# Designing an antibody Fv against a YggL family protein

The target, a YggL family protein from unclassified Caballeronia: MAKNYNRRQRKKLHLGEFQELVFRARAQLVQALDAEQIDILIDTFLEECVEANGMLVCGGINEDGLAFCVQSERLRGSATDSQREIMRQWLEGRPEFIDIEISALMDGWYGYPDD

The starting Fv, numbered sequentially along each chain: VH: QVQLQQSDAELVKPGASVKISCKASGYTFTNLSLHWAKQKPEQGLEWIGYIYPGSGKTKYNEKFKGKATLTADKSSSTAYMQLNSLTSEDSAVYFCKRNDPKHWGQGTTLTVSS VL: DIQMTQSPASLSVSVGETVTITCRASENIRNFLAWYQQKQGKSPQLLVYAASRLADGVPSRFSGSGSGTQYSLKINSLQSEDFGSYYCQHFLLDLLTFGGGTRLEIK

Folding the sequences together gives this model.
């Protein structure tokens, strides 16, 4: 991929200045929670960690833990290292989670190794 | 490095009010709630309530509603607890703590004396 | 509202003995329980979180156990620096409750 693409090509291919970076977040729960507790935890996570800090997420929280792919809420924007650190701090600063893993930034279009 | 630095000890008269501060550093202040606890001499800890500085949302232990008011100043990364209508029963050490098991302030001793 | 009942309230023991402190919750708290040590004039220091996970830097003579409504902190081979007060704490979904504390005195 060491080609010199023009601006139109870079835009369509999501390269260079049109790259959209994302990261993954995972954590385990200390102990399984019931459905009502999970709903409260999801709402709190979305309000305090995600929405307050310009993120969008895909994934979920269930009785076993949390797993999300995290992107910028800005159209065509990239997630940032600042957002990675905010999410790490939020998860580490809560009593509900253990074994927190925050990935490096990766290309949201080309950076998925597998499922 | 996360630190919670509380204001100095206070000696006040009954009926007065006091405002105790908790200055946070080493993390994004608006990201996590701060809790307050009371410890009377030779007694256990009581939870007072929390504030989430990101929105100003608060929740109080019913025992402390009307006694304590929690606020936060985002610009100075400082949380405050105001205690009103002080009596000798309010004499205690007051702690702030972050919304995690580990991080506590050093405590602020309040003495209410006539 | 969850109540935490901690026992004993105080205990006098000799260096080298094994101590067990218990904490009973009014309902199932799903291992969302921490143990703290507090020296006089200091803030509480975390020993155990998630009922059984030892905090970094805490000596292995400390251990936590339990589930449901019954939890314990065990101190094997008590050292002179272990005297002070001990507290359990339930902490889940921004709600925090303390046990009444245990004063550990060296005989």
């Amino acid at each position: 991929m060491a080609k010199n693409y023009n601006r139109r090509q870079r835009k369509k291919l999501h390269l260079g200045e049109f790259q959209e970076l994302v990261f993954r977040a995972r954590a385990q729960l200390v102990q399984a929670l019931d459905a009502e507790q999970i709903d409260i935890l999801i709402d709190t996570f979305l309000e305090e960690c995600v929405e307050a800090n310009g993120m969008l997420v895909c994934g979920g929280i269930n009785e076993d833990g949390l797993a999300f792919c995290v992107q910028s809420e800005r159209l065509r924007g990239s997630a940032t290292d600042s957002q990675r650190e905010i999410m790490r701090q939020w998860l580490e600063g809560r009593p509900e989670f253990i074994d927190i893993e925050i990935s490096a930034l990766m290309d949201g279009w080309y950076g998925y190794p597998d499922d | 490095q996360v630190q919670l630095q509380q204001s100095d000890a206070e000696l006040v008269k009954p009926g007065a009010s006091v405002k105790i501060s908790c200055k946070a550093s080493g993390y994004t202040f608006t990201n996590l709630s701060l809790h307050w606890a009371k410890q009377k001499p030779e007694q256990g800890l009581e939870w007072i309530g929390y504030i989430y500085p990101g929105s100003g949302k608060t929740k109080y232990n019913e025992k402390f509603k009307g006694k304590a008011t929690l606020t936060a100043d985002k610009s100075s990364s400082t949380a405050y607890m105001q205690l009103n209508s002080l009596t000798s029963e309010d004499s205690a050490v007051y702690f702030c703590k972050r919304n995690d098991p580990k991080h506590w302030g050093q405590g602020t001793t309040l003495t209410v004396s006539s | 509202d969850i109540q935490m009942t901690q026992s004993p309230a105080s205990l006098s023991v000799s260096v080298g003995e094994t101590v067990t402190i218990t904490c009973r919750a009014s309902e199932n708290i799903r291992n969302f329980l921490a143990w703290y040590q507090q020296k006089q004039g200091k803030s509480p220091q975390l020993l155990v979180y998630a009922a059984s996970r030892l905090a970094d830097g805490v000596p292995s003579r400390f251990s936590g156990s339990g589930s449901g409504t019954q939890y314990s902190l065990k101190i094997n081979s008590l050292q002179s620096e272990d005297f002070g007060s001990y507290y359990c704490q339930h902490f889940l979904l921004d709600l925090l409750t303390f046990g009444g504390g245990t004063r550990l005195e060296i005989k």

Every structure and outcome here was computed, so better and worse refer to predictions rather than measured affinities.

Round 1. Modeling suggested that heavy-chain N31G cost the binder affinity. The asparagine had hydrogen-bonded to the backbone of target I86 and rested against W90, both in a helix. Glycine only grazed them, probably because it has no side chain to fill that space. The starting design remained the parent.

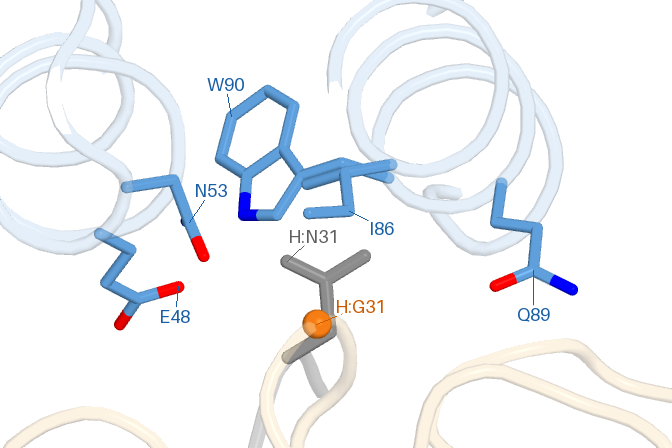
Heavy-chain N31G near target I86, Q89 and W90, with the old side chain in gray, the new in orange and target residues in blue. Each close-up shows one of several predicted models, with close polar atoms joined by dashes; the text counts only contacts that most of the models share.

Round 2. Heavy-chain Y52F with light-chain D94N presumably left binding about on par with the parent's. Phenylalanine still leaned on target E48 but lacked tyrosine's hydrogen bond to its backbone. Light-chain D94 had formed a salt bridge with target R94 while sitting near the like charge of E48, whereas asparagine hydrogen-bonded to both. Gains and losses may have canceled, and neither swap was kept.

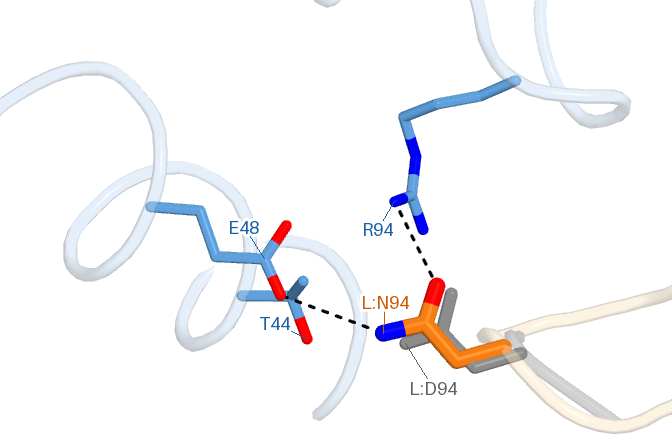
Light-chain D94N beside target T44, E48 and R94.

Round 3. As for heavy-chain Y27W with light-chain N31W and L93I, predicted binding was far looser. The model could not place this variant reliably. The first two positions had only brushed the target, but light-chain L93 had nestled against target Q37, I40 and L41, with a backbone hydrogen bond to E96. Either bulky tryptophan or the reshaped leucine could have been responsible.

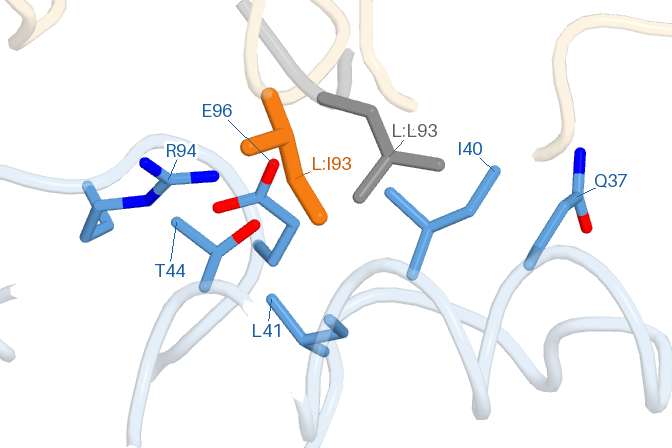
Light-chain L93I, overlaid on the parent's pose, near target Q37, I40, L41 and E96.

Round 4. Modeling suggested that heavy-chain T28I with light-chain D94N gained affinity. Isoleucine kept threonine's backbone hydrogen bond to target Q89 and added a hydrophobic contact with I86. The light-chain asparagine gave up the salt bridge to target R94 but removed the charge near E48. Either change could have helped, and the pair became the new parent.

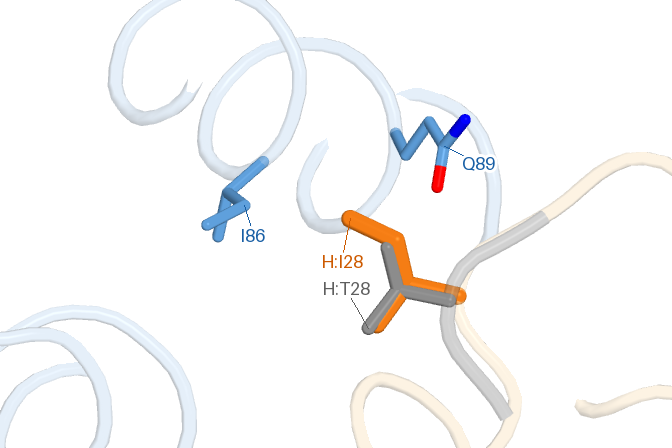
Heavy-chain T28I beside target I86 and Q89.

Round 5. For binding, heavy-chain N31D was predicted to be far inferior to the parent. No dependable bound arrangement emerged. Aspartate resembles asparagine in shape, but it cannot donate the same hydrogen bond to the backbone of target I86, and it would bring a charge up against W90. Either could explain the drop.

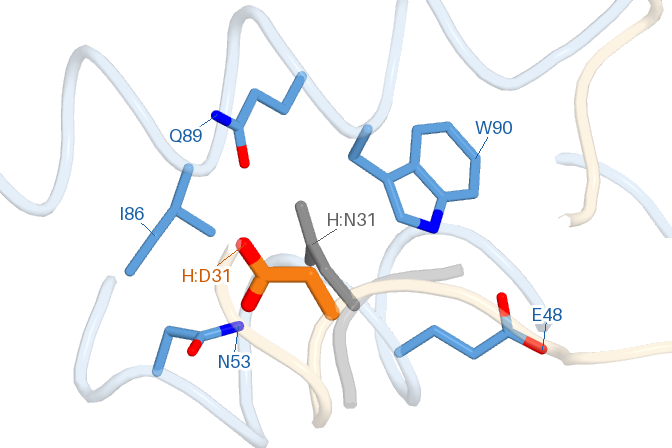
Heavy-chain N31D near target I86, Q89 and W90.

Round 6. With heavy-chain Y52T, the binder was expected to hold the target far more loosely. Again the modeled complex was too uncertain to read. Tyrosine had lain against target E48, and the much shorter threonine probably could not cover the same surface.

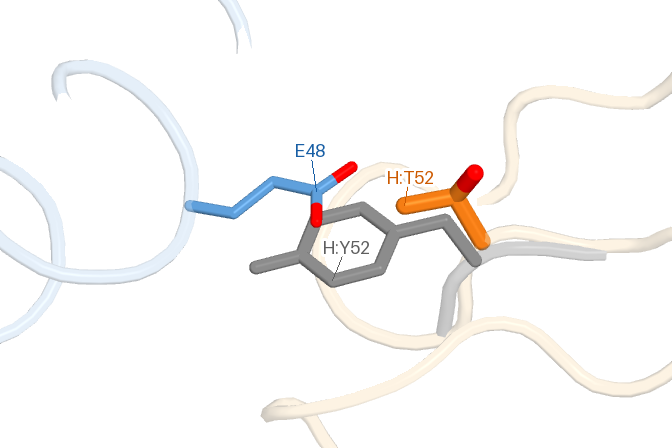
Heavy-chain Y52T, overlaid on the parent's pose, near target E48.

Round 7. Modeling suggested that heavy-chain N31V with light-chain F91L raised affinity. Valine traded the hydrogen bond to target I86 for close contact with Q89 and W90, while leucine took over phenylalanine's place against P95. Heavy-chain N99 also gained a hydrogen bond to the backbone of target G93. A compact nonpolar group plausibly suited W90, though neither swap was tested alone. Both were carried forward.

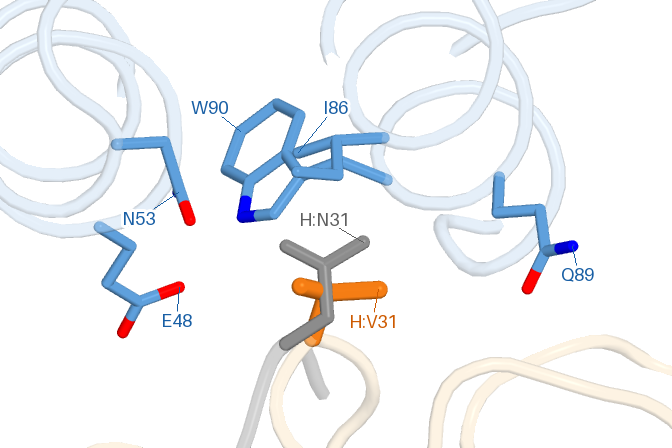
Heavy-chain N31V near target I86, Q89 and W90.

Round 8. Heavy-chain Y52M with light-chain L93I and N94I presumably made a far weaker binder than the parent. Methionine still met target E48, light-chain I93 kept leucine's partners and added T44 and R94, and I94 made only glancing contacts. The heavy-chain N99 hydrogen bond disappeared, but the contacts did not clearly account for so large a loss.

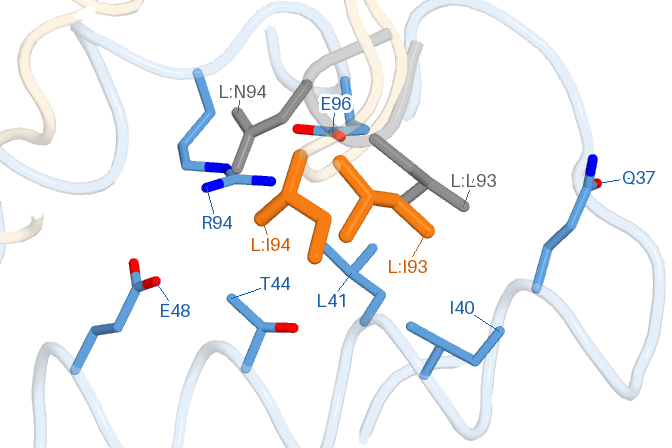
Light-chain L93I and N94I near target Q37, I40, L41, E48 and R94.

Round 9. As for light-chain L91Y, the prediction was much looser binding. Tyrosine touched target P95 just as leucine had, but heavy-chain D100 lost its contact and backbone hydrogen bond with neighboring G93. The larger ring and its hydroxyl may have nudged that stretch of the target away from the heavy chain.

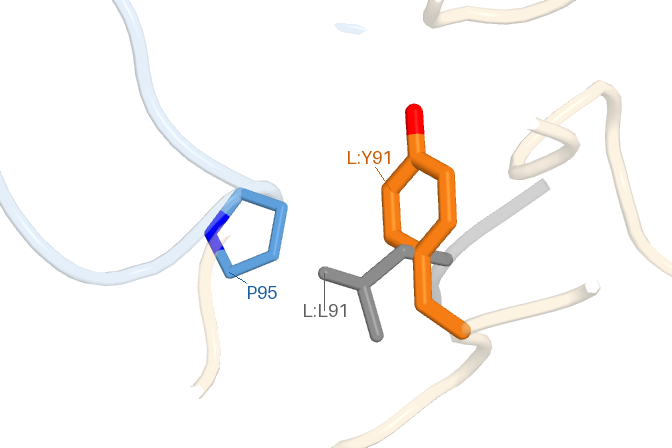
Light-chain L91Y against target P95.

Round 10. Modeling suggested that the binder roughly retained its affinity with heavy-chain Y52F. Both rings rested on target E48, and the parent's tyrosine no longer made its earlier hydrogen bond there. Set beside round 6, this implied that the ring mattered more than the hydroxyl. The parent kept its tyrosine.

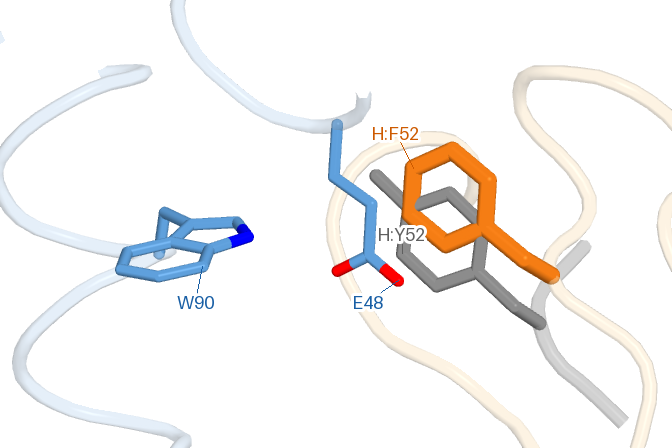
Heavy-chain Y52F beside target E48 and W90.

Round 11. In predicted binding, light-chain N31S, A50G and L91R together fell far below the parent. Serine drew closer to target Q31, but glycine lost alanine's contact with V30. Arginine still reached P95, bringing a charge to a spot that leucine had served with plain hydrocarbon. That charge and the missing methyl group were both plausible causes.

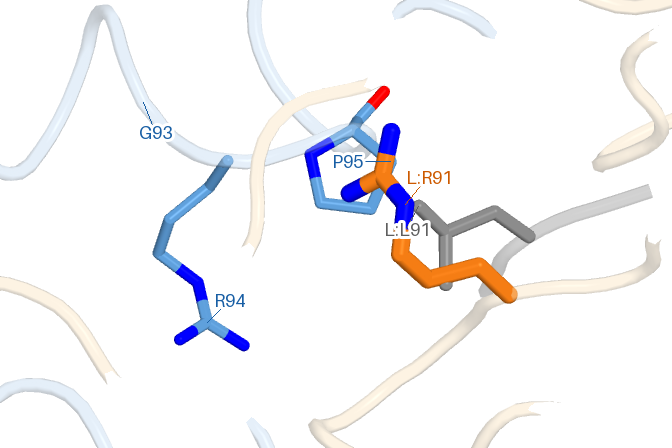
Light-chain L91R near target G93, R94 and P95.

Round 12. With heavy-chain L32N, the binder was computed to grip more tightly. Leucine had pressed against target Q89 and G93, whereas asparagine only skimmed G93. Heavy-chain Y52 gained contact with target W90, while D100 lost its backbone hydrogen bond to G93. Perhaps the smaller, polar residue let its neighbors settle better, though the contacts alone left the gain unexplained. This became the parent.

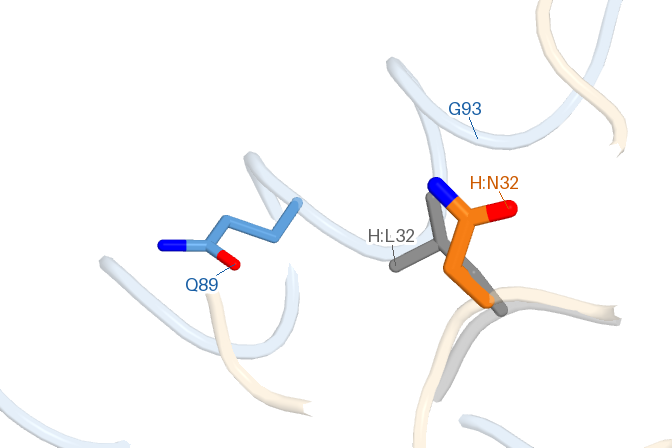
Heavy-chain L32N beside target Q89 and G93.

Round 13. Modeling suggested that heavy-chain Y52F with light-chain L91Y lowered affinity. Phenylalanine kept the contacts with target E48 and W90, and the new tyrosine stayed on P95, but heavy-chain D100 again slipped off G93. Rounds 9 and 10 pointed to L91Y as the likelier cause, although they had used an earlier parent.

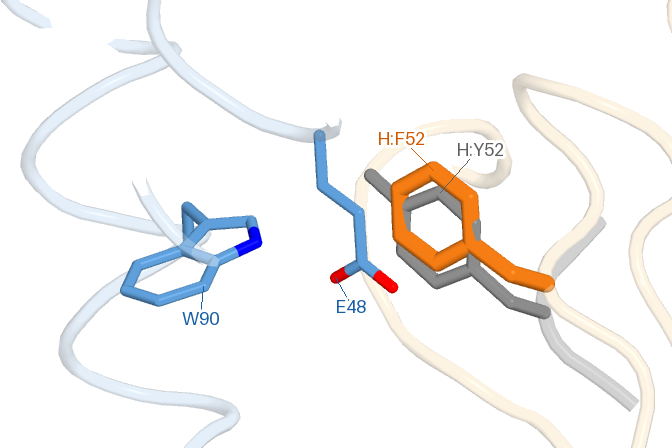
Heavy-chain Y52F beside target E48 and W90.

Round 14. Heavy-chain V31I with light-chain L93Y presumably left the binder far inferior to the parent. Isoleucine kept valine's contacts and added target I86. Tyrosine, however, held on to Q37 alone, losing I40, L41 and the backbone hydrogen bond to E96. The ring seemed too large for leucine's niche, though the paired swap left that unproven.

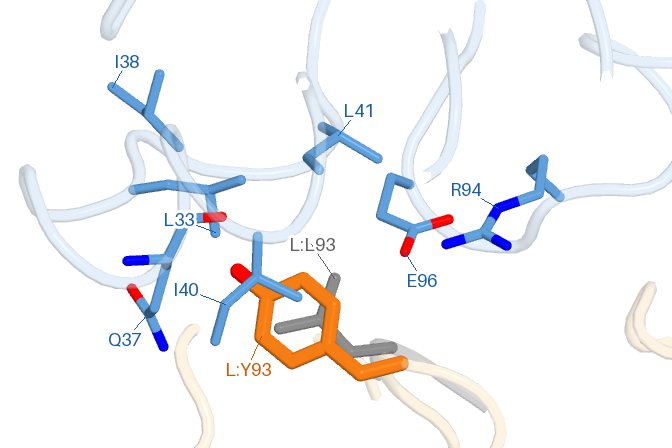
Light-chain L93Y near target Q37, I40, L41 and E96.

Round 15. As for light-chain F32L, L91I and L95I, predicted binding was tighter. Light-chain L32 kept target V30 and E96 but let go of L33 and P95. Isoleucine at 91 stayed against P95, and position 95 made no lasting target contact before or after. Light-chain N94 gained a hydrogen bond to target R94. Trimming the ring may have eased the fit around these target loops, but no swap could be credited individually. All three entered the parent.

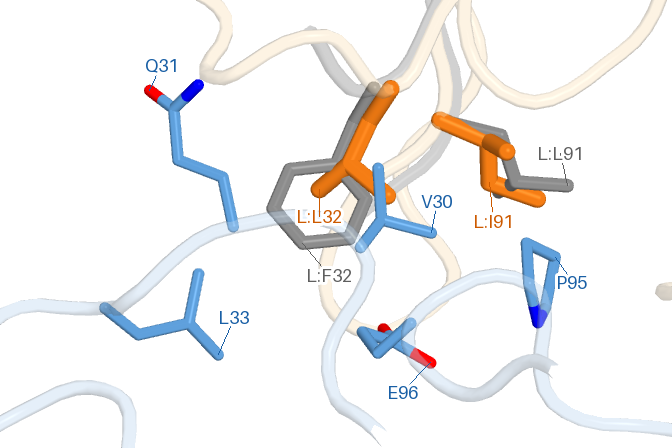
Light-chain F32L and L91I near target V30, L33, P95 and E96.

Round 16. Modeling suggested that heavy-chain I28V with light-chain I91R cost a great deal of affinity. Valine kept the backbone hydrogen bond to target Q89 but no longer reached E85 or I86. Arginine stayed on P95 and formed a salt bridge with E96, yet also sat close to the positive charge of target R94. Shorter reach and repulsion may both have contributed.

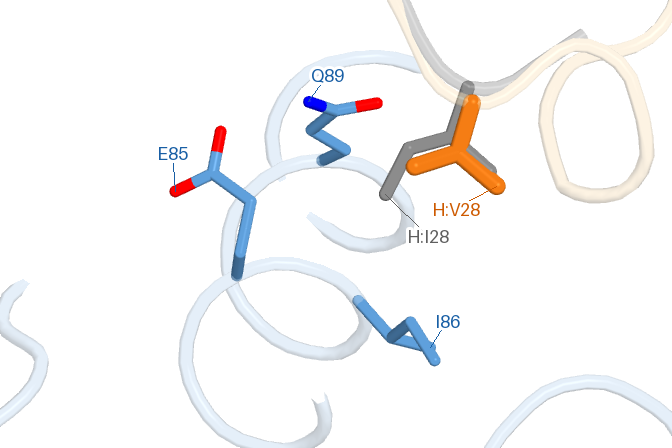
Heavy-chain I28V beside target E85, I86 and Q89.

Round 17. For binding, heavy-chain I28N with Y52D was predicted to be far worse than the parent. The model found no trustworthy placement for it. Asparagine would offer a polar group where isoleucine had covered target I86, and aspartate would replace the ring on E48 and W90 with a charge likely to repel E48.

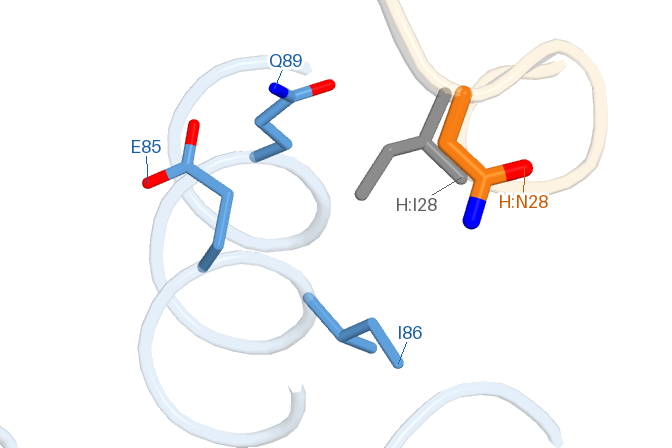
Heavy-chain I28N, overlaid on the parent's pose, near target E85, I86 and Q89.

Round 18. With heavy-chain Y52H and light-chain L32K and L93E, expected binding was far looser. Histidine kept target E48 but lost W90, and lysine left V30 and only brushed E96. Glutamate retained just I40 of leucine's partners. Putting charges against nonpolar target surfaces was probably costly, though the three effects could not be separated.

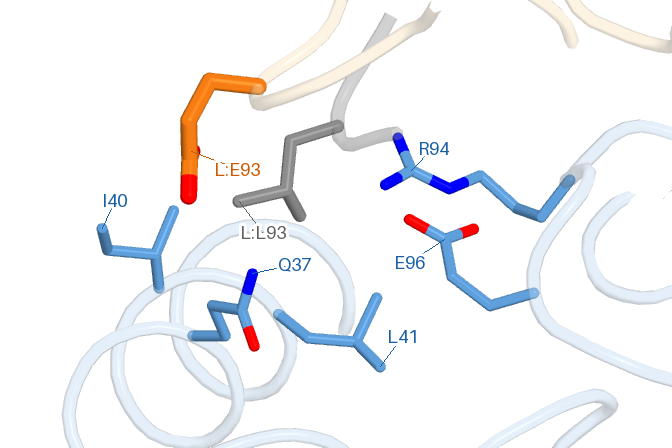
Light-chain L93E near target Q37, I40, L41 and E96.

The best design overall came from round 15, and its predicted binding was far better than the start's, with a confidently modeled interface. It carried heavy-chain T28I, N31V and L32N, and light-chain F32L, F91I, D94N and L95I.

Its sequence: VH: QVQLQQSDAELVKPGASVKISCKASGYIFTVNSLHWAKQKPEQGLEWIGYIYPGSGKTKYNEKFKGKATLTADKSSSTAYMQLNSLTSEDSAVYFCKRNDPKHWGQGTTLTVSS VL: DIQMTQSPASLSVSVGETVTITCRASENIRNLLAWYQQKQGKSPQLLVYAASRLADGVPSRFSGSGSGTQYSLKINSLQSEDFGSYYCQHILLNILTFGGGTRLEIK

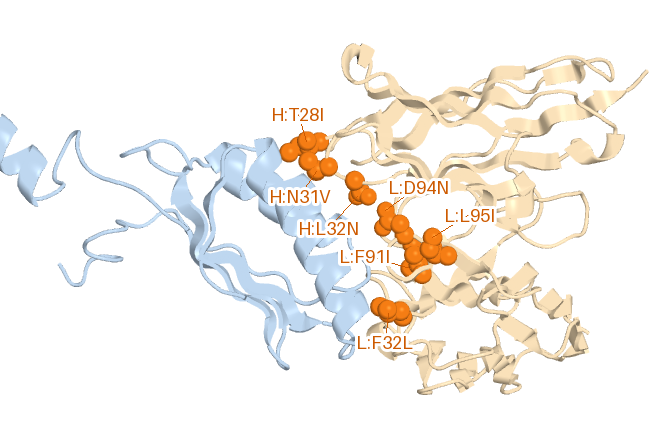
The final complex, with the target in pale blue, the binder in pale orange and side chains that differ from the start as orange spheres.

Along the target helix bearing I86, Q89 and W90, the predictions favored nonpolar heavy-chain residues: isoleucine at 28, valine at 31 and an aromatic ring at 52, where tyrosine and phenylalanine were about equal. Position 32 did better with asparagine than leucine. Heavy-chain N99 and D100 held target G93, though neither was varied.

On the light chain, the predictions favored medium-sized aliphatic residues: leucine at 32 against target V30, leucine or isoleucine at 91 against P95, and leucine at 93 against Q37, I40 and L41. Neutral asparagine suited position 94, near target E48 and R94. Much of this evidence came from combined swaps. Light-chain R30, A50, R53 and L92 completed the interface, with R53 forming a salt bridge to target D99.

The clearest things to avoid, by these predictions, were glycine or aspartate at heavy-chain 31, threonine at heavy-chain 52 and tyrosine at light-chain 91, each unfavorable on its own. Every variant that replaced light-chain L93, put arginine at light-chain 91 or shortened heavy-chain I28 also fared far worse, although always alongside other swaps.